Side-chain replacements in a minibinder against a nuclear transport factor 2 family protein

The starting design is a 65-residue minibinder with two helices, set against a nuclear transport factor 2 family protein from Gammaproteobacteria. No experimental measurements are used here: all structures and binding effects are computational predictions.

Target sequence: MNDSKKLEHFLHVQVEHWNKGDKEGFLGCYRDIAENGLDIEYVGYPKADPWVTLNAMWDQEREKIRIDILAAIVSGNEAACHHRNNRTTGEPATHTIELYKFENGHLSARYFIGR

Starting binder sequence: SQLEEDKKELRLAEQQLRMMLIFLIIFSGGGDKPDLSKMTPKQRRKYRELIRKIRRLRRRVRRNQ

Computed backbone of the complex, before any changes:
Amino acid sequence: MNDSKKLEHFLHVQVEHWNKGDKEGFLGCYRDIAENGLDIEYVGYPKADPWVTLNAMWDQEREKIRIDILAAIVSGNEAACHHRNNRTTGEPATHTIELYKFENGHLSARYFIGR
Amino acid sequence: SQLEEDKKELRLAEQQLRMMLIFLIIFSGGGDKPDLSKMTPKQRRKYRELIRKIRRLRRRVRRNQ
Repeated sequence: MNDSKKLEHFLHVQVEHWNKGDKEGFLGCYRDIAENGLDIEYVGYPKADPWVTLNAMWDQEREKIRIDILAAIVSGNEAACHHRNNRTTGEPATHTIELYKFENGHLSARYFIGR
Repeated sequence: SQLEEDKKELRLAEQQLRMMLIFLIIFSGGGDKPDLSKMTPKQRRKYRELIRKIRRLRRRVRRNQ
């Protein structure tokens, strides 16, 4: 039973790949953990295909954002993270609260984006 | 079938456009509407290519229904 270890590993490694600019590593983290499915929601906005969503986020925002993990708490098959999204363009940082559920190879992510 | 593949590709392309616009609201503009002037030259090229792709797919789907 290593779902919490897999989830904890995923939470940190995905940010490492994001900050390094490694798109294949970033997408690979999601592929590796979500063997049986992936759902991604930006709360307050319509859902789209998760891989369309991840590719669009990378292609549009990766160069503009460096992520600091301010908190990552894993409890069983669920996690909550607080990210500070530092803007390389000089704009004020934005903040994300991420909620994850991981069960039977299925990862669900809900992102709350603050201004 | 080719029609069903085109419909799927159209649906995914429309979702891609929607996510691009949502991210302009969330990460780049700060307002409640996307600000297209905040696109980089690379992003603007991708946006134009996507619009052309969607138009092409819409015509093909319409023609083959």

The binder's first helix makes most of the interface. Its L12, Q15 and R18 lie along the target's P46–D49 loop and neighbouring V52. Further on, binder M19, I22, F23, I26 and F27 cover a largely nonpolar surface that includes target Y42, Y45, A56, M57, I65 and I113. From the second helix, Q43 hydrogen-bonds to the backbone of target Q60, and K46 pairs with target D59. Each trial alters the parent sequence, meaning the best design up to that point, and is compared with it. Replacements always refer to the binder.

1. This trial combines I26W and K38G. In the first helix, I26 rests on target Y45 and I113, while the loop residue K38 has no lasting contact. Binding drops, per the model, and the parent sequence stays. W26 reaches additional target residues, Y42, Y111 and F112, and G38 grazes target K64. A wider footprint is evidently not enough: the indole may be too bulky, or glycine may loosen the loop.

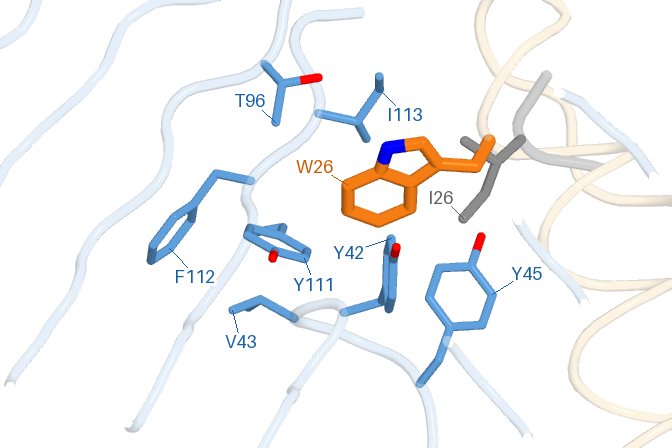
Close-up of I26W with target Y42, Y45, Y111, F112 and I113, showing the old side chain in gray, the new one in orange and the target's residues in blue. Throughout, dashed lines are the polar contacts of just the one model drawn; the discussion ignores those that don't recur across predictions.

2. Next come R18M and Y47R. R18 lies against target P46 and hydrogen-bonds to the backbone of target K47; Y47, in the second helix, does not engage the target. The pair produces tighter predicted binding and is carried forward. M18 gives up the hydrogen bond but touches both target P46 and A48, small nonpolar residues that plausibly suit methionine. R47 makes no persistent contact, though an indirect contribution cannot be excluded.

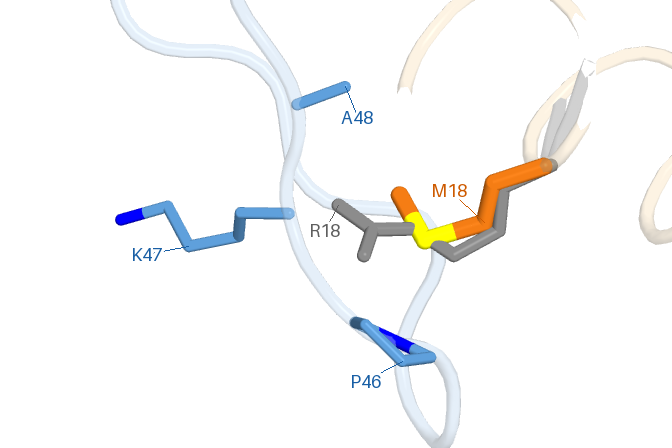
Close-up of R18M with target P46, K47 and A48.

3. The replacements are I26L and S28Q. In the parent sequence, I26 meets target Y42, Y45 and I113, and the loop residue S28 brushes target E61 and K64. The binder shows a computed gain in affinity, so both are retained. L26 keeps the same partners, Q28 has none, and the backbone of binder G31 gains a hydrogen bond to target R115. Leucine, which favors helices more than isoleucine does, may seat this end of the helix better, but its effect is not isolated.

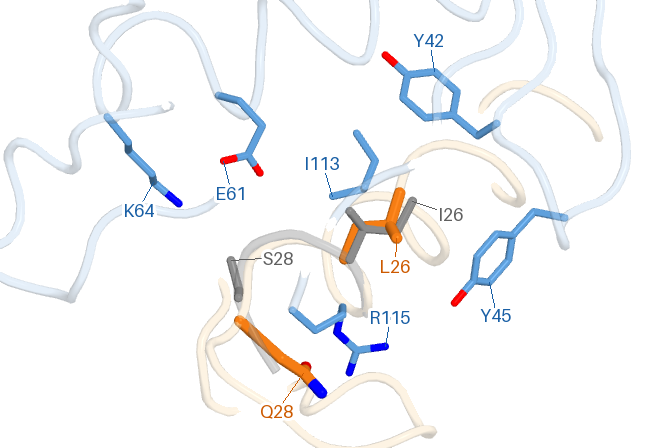
Close-up of I26L and S28Q with target Y42, Y45, E61, K64, I113 and R115.

4. Q15T is paired with M20N. Q15 touches target A48 and hydrogen-bonds to the backbone of target D49, while M20 leans on target Q60 and bonds to it through its own backbone. Predicted binding is sharply down, and neither replacement is kept. The model cannot place this binder reliably, so no new contacts can be read. Both residues are shorter and less favorable in a helix than those they replace, which may be the cause.

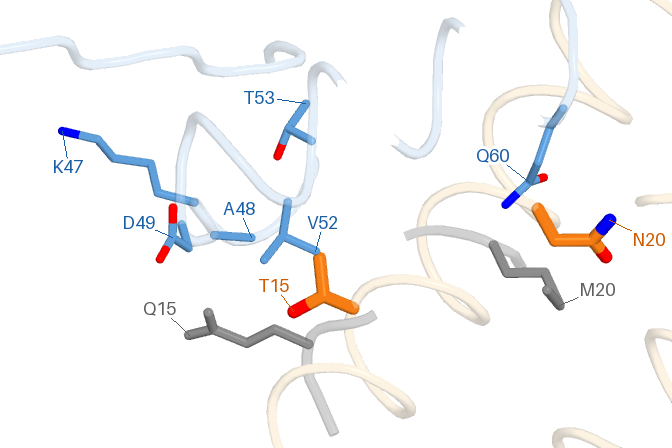
Close-up of Q15T and M20N with target K47, A48, D49, V52, T53 and Q60.

5. M19S and F23A alter the middle of the first helix, where M19 contacts target A48 and T53, and F23 contacts target Y42, A56 and M57. Modelled affinity decreases, leaving the parent sequence unchanged. S19 and A23 only skim the target, and the binder moves, with L26 leaving target Y45 for T96 and Y111. The small side chains probably cannot fill the space that methionine and phenylalanine occupy.

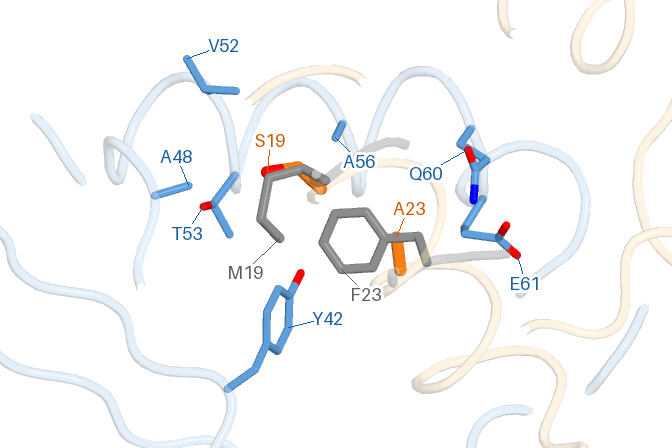
Close-up of M19S and F23A with target Y42, A48, V52, T53, A56, Q60 and E61.

6. This trial introduces I22V and L26T. I22 sits against target Y45, and L26 against target Y42, Y45 and I113. Binding falls steeply in the model, and the pair is set aside. V22 touches both tyrosines, but T26 retains only I113, and the bond from binder G31 to target R115 disappears. Threonine is likely too short and polar for this patch, although valine may share responsibility.

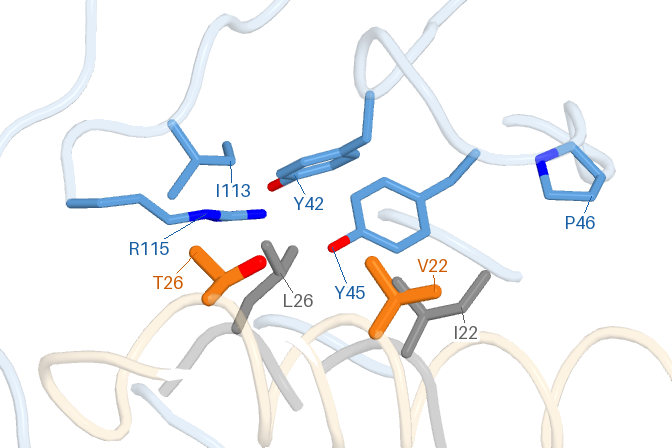
Close-up of L26T and I22V with target Y42, Y45, P46, I113 and R115.

7. F23Y is made together with I25V. The F23 ring lies on target Y42, A56 and M57, and the I25 backbone hydrogen-bonds to target R115. Relative to the parent sequence, which stays, the variant gives much looser predicted binding. No dependable bound arrangement emerges. One possible explanation is that tyrosine's hydroxyl has neither room nor a suitable partner where phenylalanine fits.

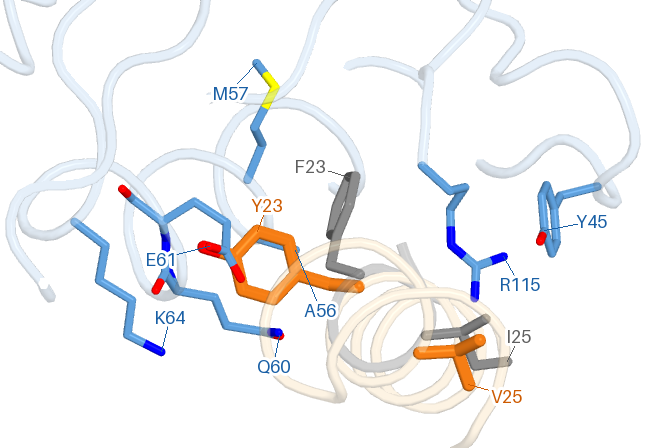
Close-up of F23Y and I25V, laid onto the earlier design's pose, with target Y45, A56, M57, Q60, E61, K64 and R115.

8. F23H and L26M change two residues that share target Y42, with F23 also touching target A56 and M57, and L26 target Y45 and I113. The binder shows a large computed loss in affinity, and the variant is discarded. H23 keeps its neighbours and adds hydrogen bonds to target Y42 and the M57 backbone. However, M26 loses Y45, the binder is displaced, and the G31 bond to target R115 breaks. The new hydrogen bonds apparently do not repay the poorer nonpolar fit.

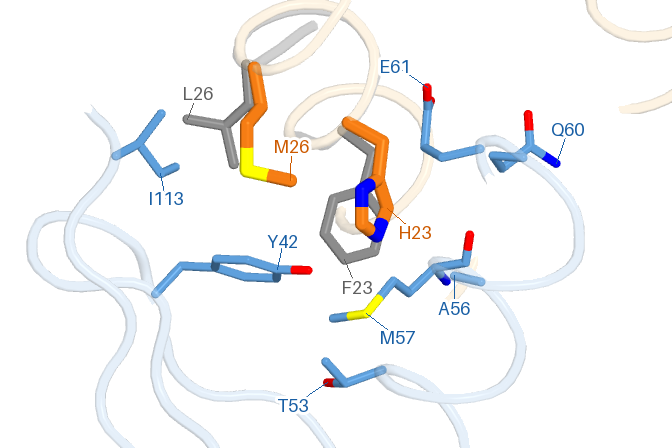
Close-up of F23H and L26M with target Y42, T53, A56, M57, Q60, E61 and I113.

9. M19T and M20L replace adjacent methionines, the first touching target A48 and T53, the second target Q60. Predicted binding is far down, so the parent sequence stands. L20 preserves both the contact and the backbone bond with Q60, whereas T19 abandons its partners for target A56. This suggests that position 19 needs methionine's reach, without ruling out a cost from leucine.

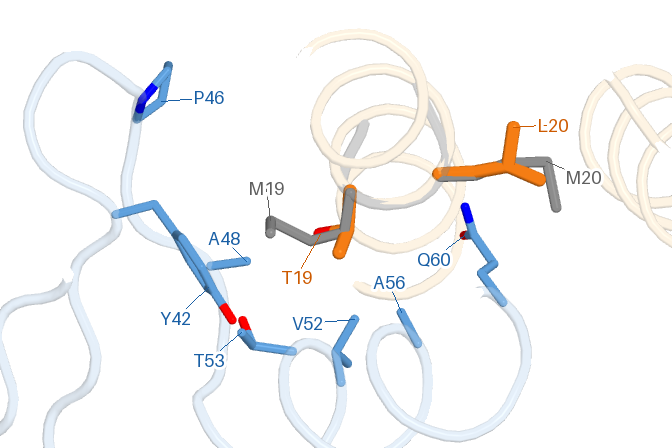
Close-up of M19T and M20L with target Y42, P46, A48, V52, T53, A56 and Q60.

10. M18R restores the original arginine, alongside Q43R. M18 covers target P46 and A48, while Q43 now only brushes target Q60 and K64. Computed affinity is roughly maintained, and the parent sequence is not replaced. R18 touches P46 alone, and R43 settles against Q60. Either the effects offset each other, or methionine at 18 matters less than trial 2 might suggest.

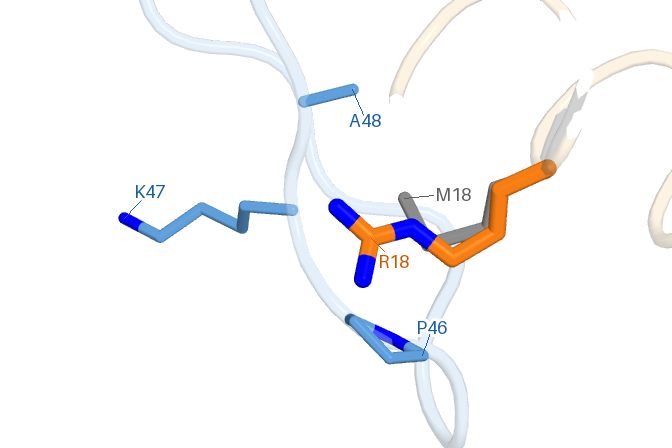
Close-up of M18R with target P46, K47 and A48.

11. F23Y returns with L26K, altering the phenylalanine on target Y42, A56 and M57 and the leucine on target Y42, Y45 and I113. Binding drops severely, per the model, and neither is adopted. The complex is too uncertain to assign contacts. Lysine would bring a charge into a nonpolar patch, and a second steep loss with Y23 adds to the suspicion that its hydroxyl is unwelcome.

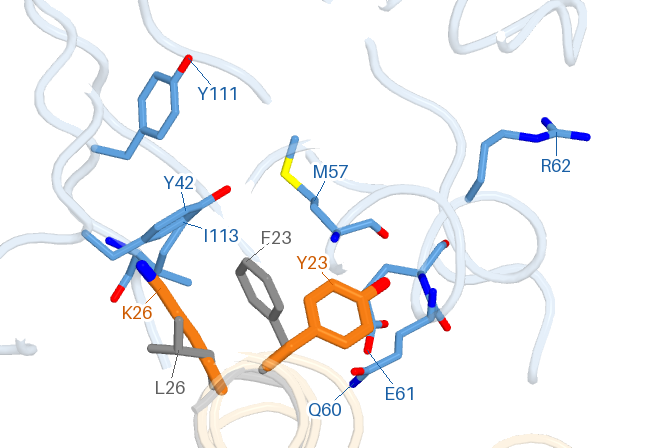
Close-up of F23Y and L26K, laid onto the earlier design's pose, with target Y42, M57, Q60, E61, R62, Y111 and I113.

12. E5K and L12I fall early in the first helix. E5 has no regular partner, and L12 rests on target D49 and V52. The pair produces about equivalent predicted binding, and the parent sequence is retained. K5 also stays free of the target, while I12 keeps just a light touch on V52. This edge of the interface seems to tolerate looser packing.

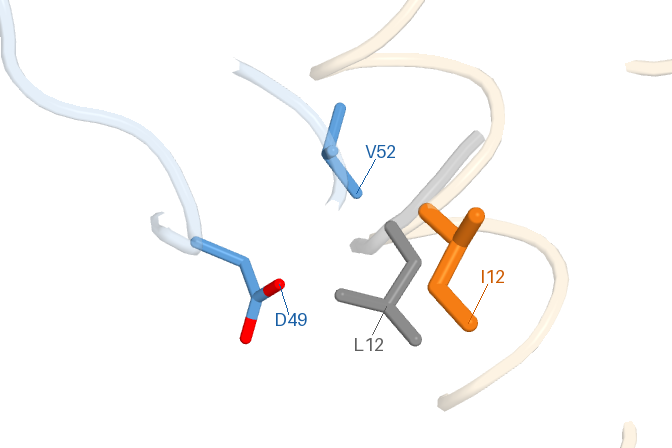
Close-up of L12I with target D49 and V52.

13. M19E and M20F act on the methionines that meet target A48 and T53, and target Q60, respectively. A large loss in affinity is predicted, and the variant is dropped. The model settles on no trustworthy placement. Glutamate would put a charge against an uncharged surface near target D49, which is probably costly, and the rigid ring at 20 may add to the problem.

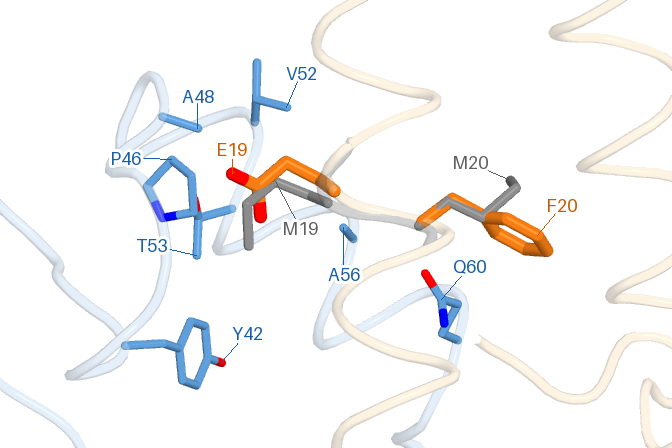
Close-up of M19E and M20F with target Y42, P46, A48, V52, T53, A56 and Q60.

14. F27E is combined with Q43T. F27, at the end of the first helix, contacts target E61, I65 and I113, and its backbone bonds to target R87; Q43 grazes target Q60 and K64. Modelled binding is down, and the parent sequence remains. E27 forms a salt bridge with target K64 but sits close to the like-charged E61 and loses both isoleucines. T43 makes no lasting contact, and the binder's G31 bond to target R115 goes. Repulsion and lost nonpolar contact likely outweigh the salt bridge.

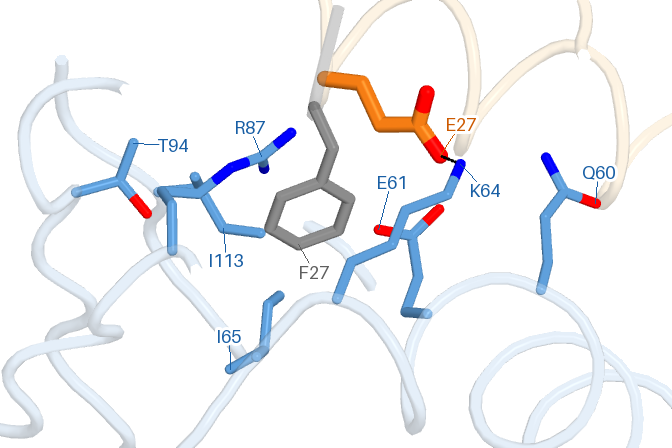
Close-up of F27E with target Q60, E61, K64, I65, R87, T94 and I113.

15. M20H and I25Q change residues whose backbones hydrogen-bond to target Q60 and R115, respectively; M20 also leans on Q60. Predicted affinity decreases, so neither is carried forward. H20 keeps its backbone bond and touches target A56, while Q25 merely skims target Y45. Both Q25 and binder G31 lack a bond to R115, which suggests that the side chain at 25 helps position the nearby backbone.

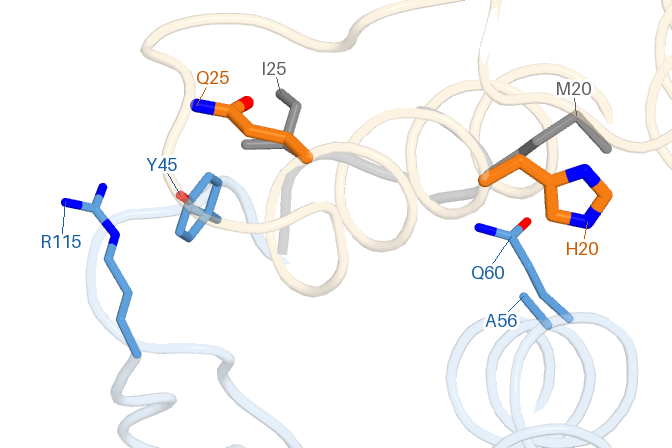
Close-up of M20H and I25Q with target Y45, A56, Q60 and R115.

16. The replacements are R11K and Q43D. R11, in the first helix, has no stable partner, and Q43 lightly touches target Q60 and K64. Binding rises in the model, and this variant becomes the parent sequence. D43 forms a salt bridge with target K64, while K11 remains unengaged. The charge pair is the likelier source of the gain, and unlike the one in trial 14 it leaves binder F27 in place.

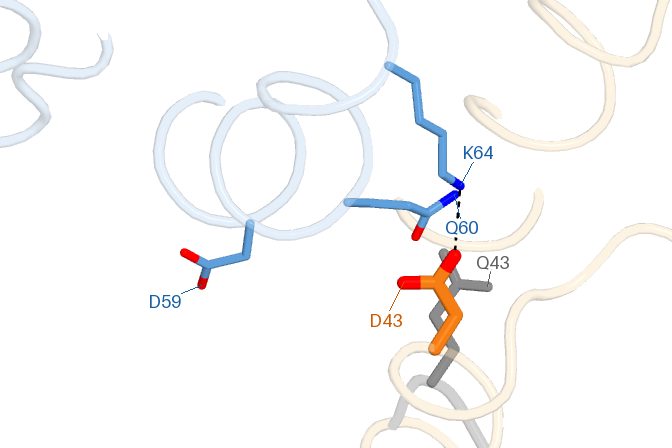
Close-up of Q43D with target D59, Q60 and K64.

17. Q16L accompanies L26F. Q16 lies against target V52, and L26 against target Y42, Y45 and I113. The pair produces much looser computed binding and is not kept. L16 only brushes target V52, A56 and Q60, and F26 loses Y42. Hydrogen bonds from binder Q15 to target D49 and from binder M20 to target Q60 also vanish. As with tryptophan in trial 1, a large ring at 26 may prevent the helix from seating well, though L16 could contribute.

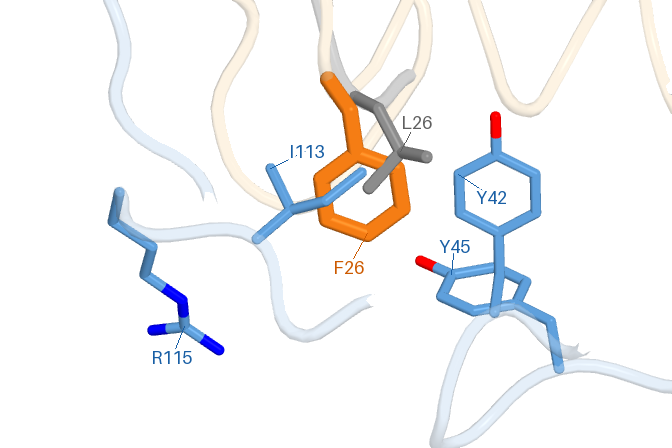
Close-up of L26F with target Y42, Y45, I113 and R115.

18. Q15N is paired with M20I. Q15 touches target A48 and bonds to the target's D49 backbone, and the M20 backbone bonds to target Q60. The binder shows a large predicted loss in affinity, and the parent sequence holds. N15 keeps A48 but not the hydrogen bond, I20 keeps its backbone bond, and binder L12 leaves target V52. Asparagine is probably too short to reach D49, as threonine may be in trial 4, but both trials also change M20.

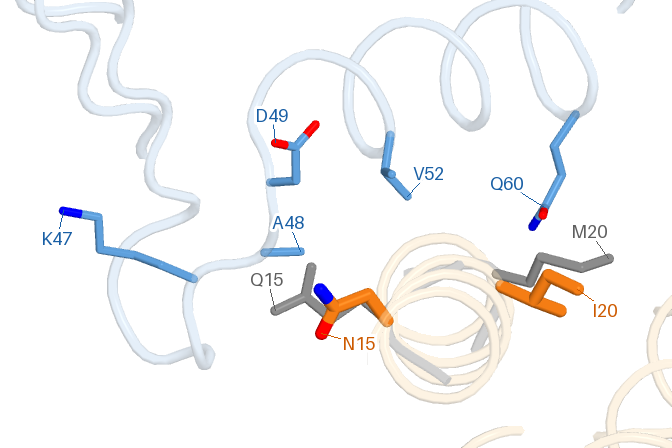
Close-up of Q15N and M20I with target K47, A48, D49, V52 and Q60.

19. F27E is tried with D43E. F27 contacts target E61, I65 and I113, and D43 pairs with target K64. Predicted binding is down, and both replacements are left out. E43 preserves the salt bridge, and E27 forms another to the same lysine. Yet E27 again lies near target E61 and loses the isoleucines, and binder G31 releases target R115. The repeated pattern points to the loss of phenylalanine as the main cost.

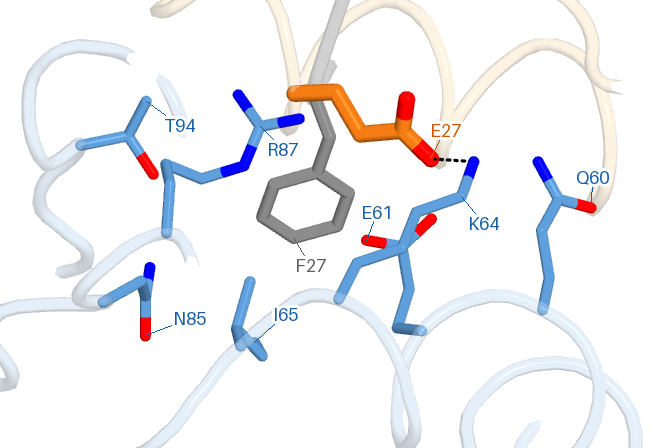
Close-up of F27E with target Q60, E61, K64, I65, N85, R87 and T94.

The best design overall is that of trial 16, carrying R11K, R18M, I26L, S28Q, Q43D and Y47R. It is predicted to bind far better than the starting design, and its interface is modelled with confidence.

Final binder sequence: SQLEEDKKELKLAEQQLMMMLIFLILFQGGGDKPDLSKMTPKDRRKRRELIRKIRRLRRRVRRNQ

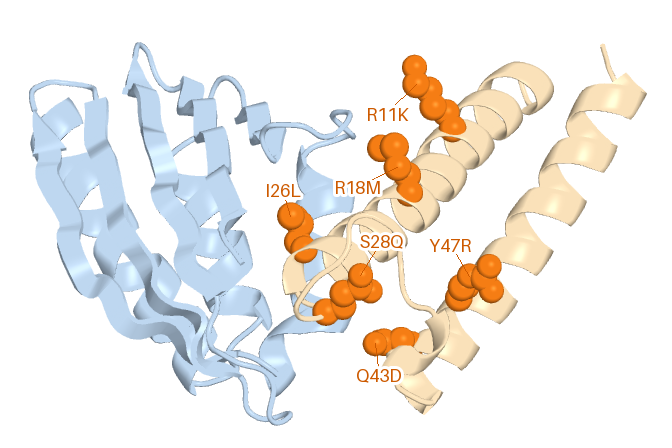
The whole final complex, with the target in pale blue, the binder in pale orange and the side chains that differ from the start as orange spheres.

Because the replacements come in pairs, preferences at single positions remain inferences. The predictions favor a nonpolar helix face with closely fitted side chains: methionine at 19 against target Y42, A48 and T53; isoleucine at 22 against target Y45; phenylalanine at 23 against target Y42, A56 and M57; leucine at 26 against target Y42, Y45 and I113; and phenylalanine at 27 against target I65 and I113. Around this core, they favor glutamine at 15 to reach the target's D49 backbone, and an acidic residue at 43 facing target K64. They also favor keeping M20 beside target Q60, and preserving I25 and the following loop, where binder G31 and D32 engage target R115. Positions 5, 12 and 18 appear more permissive. The changes to avoid, on these predictions, are small, polar or charged side chains in the core, large rings at 26, shorter side chains at 15, and an acid at 27 beside target E61.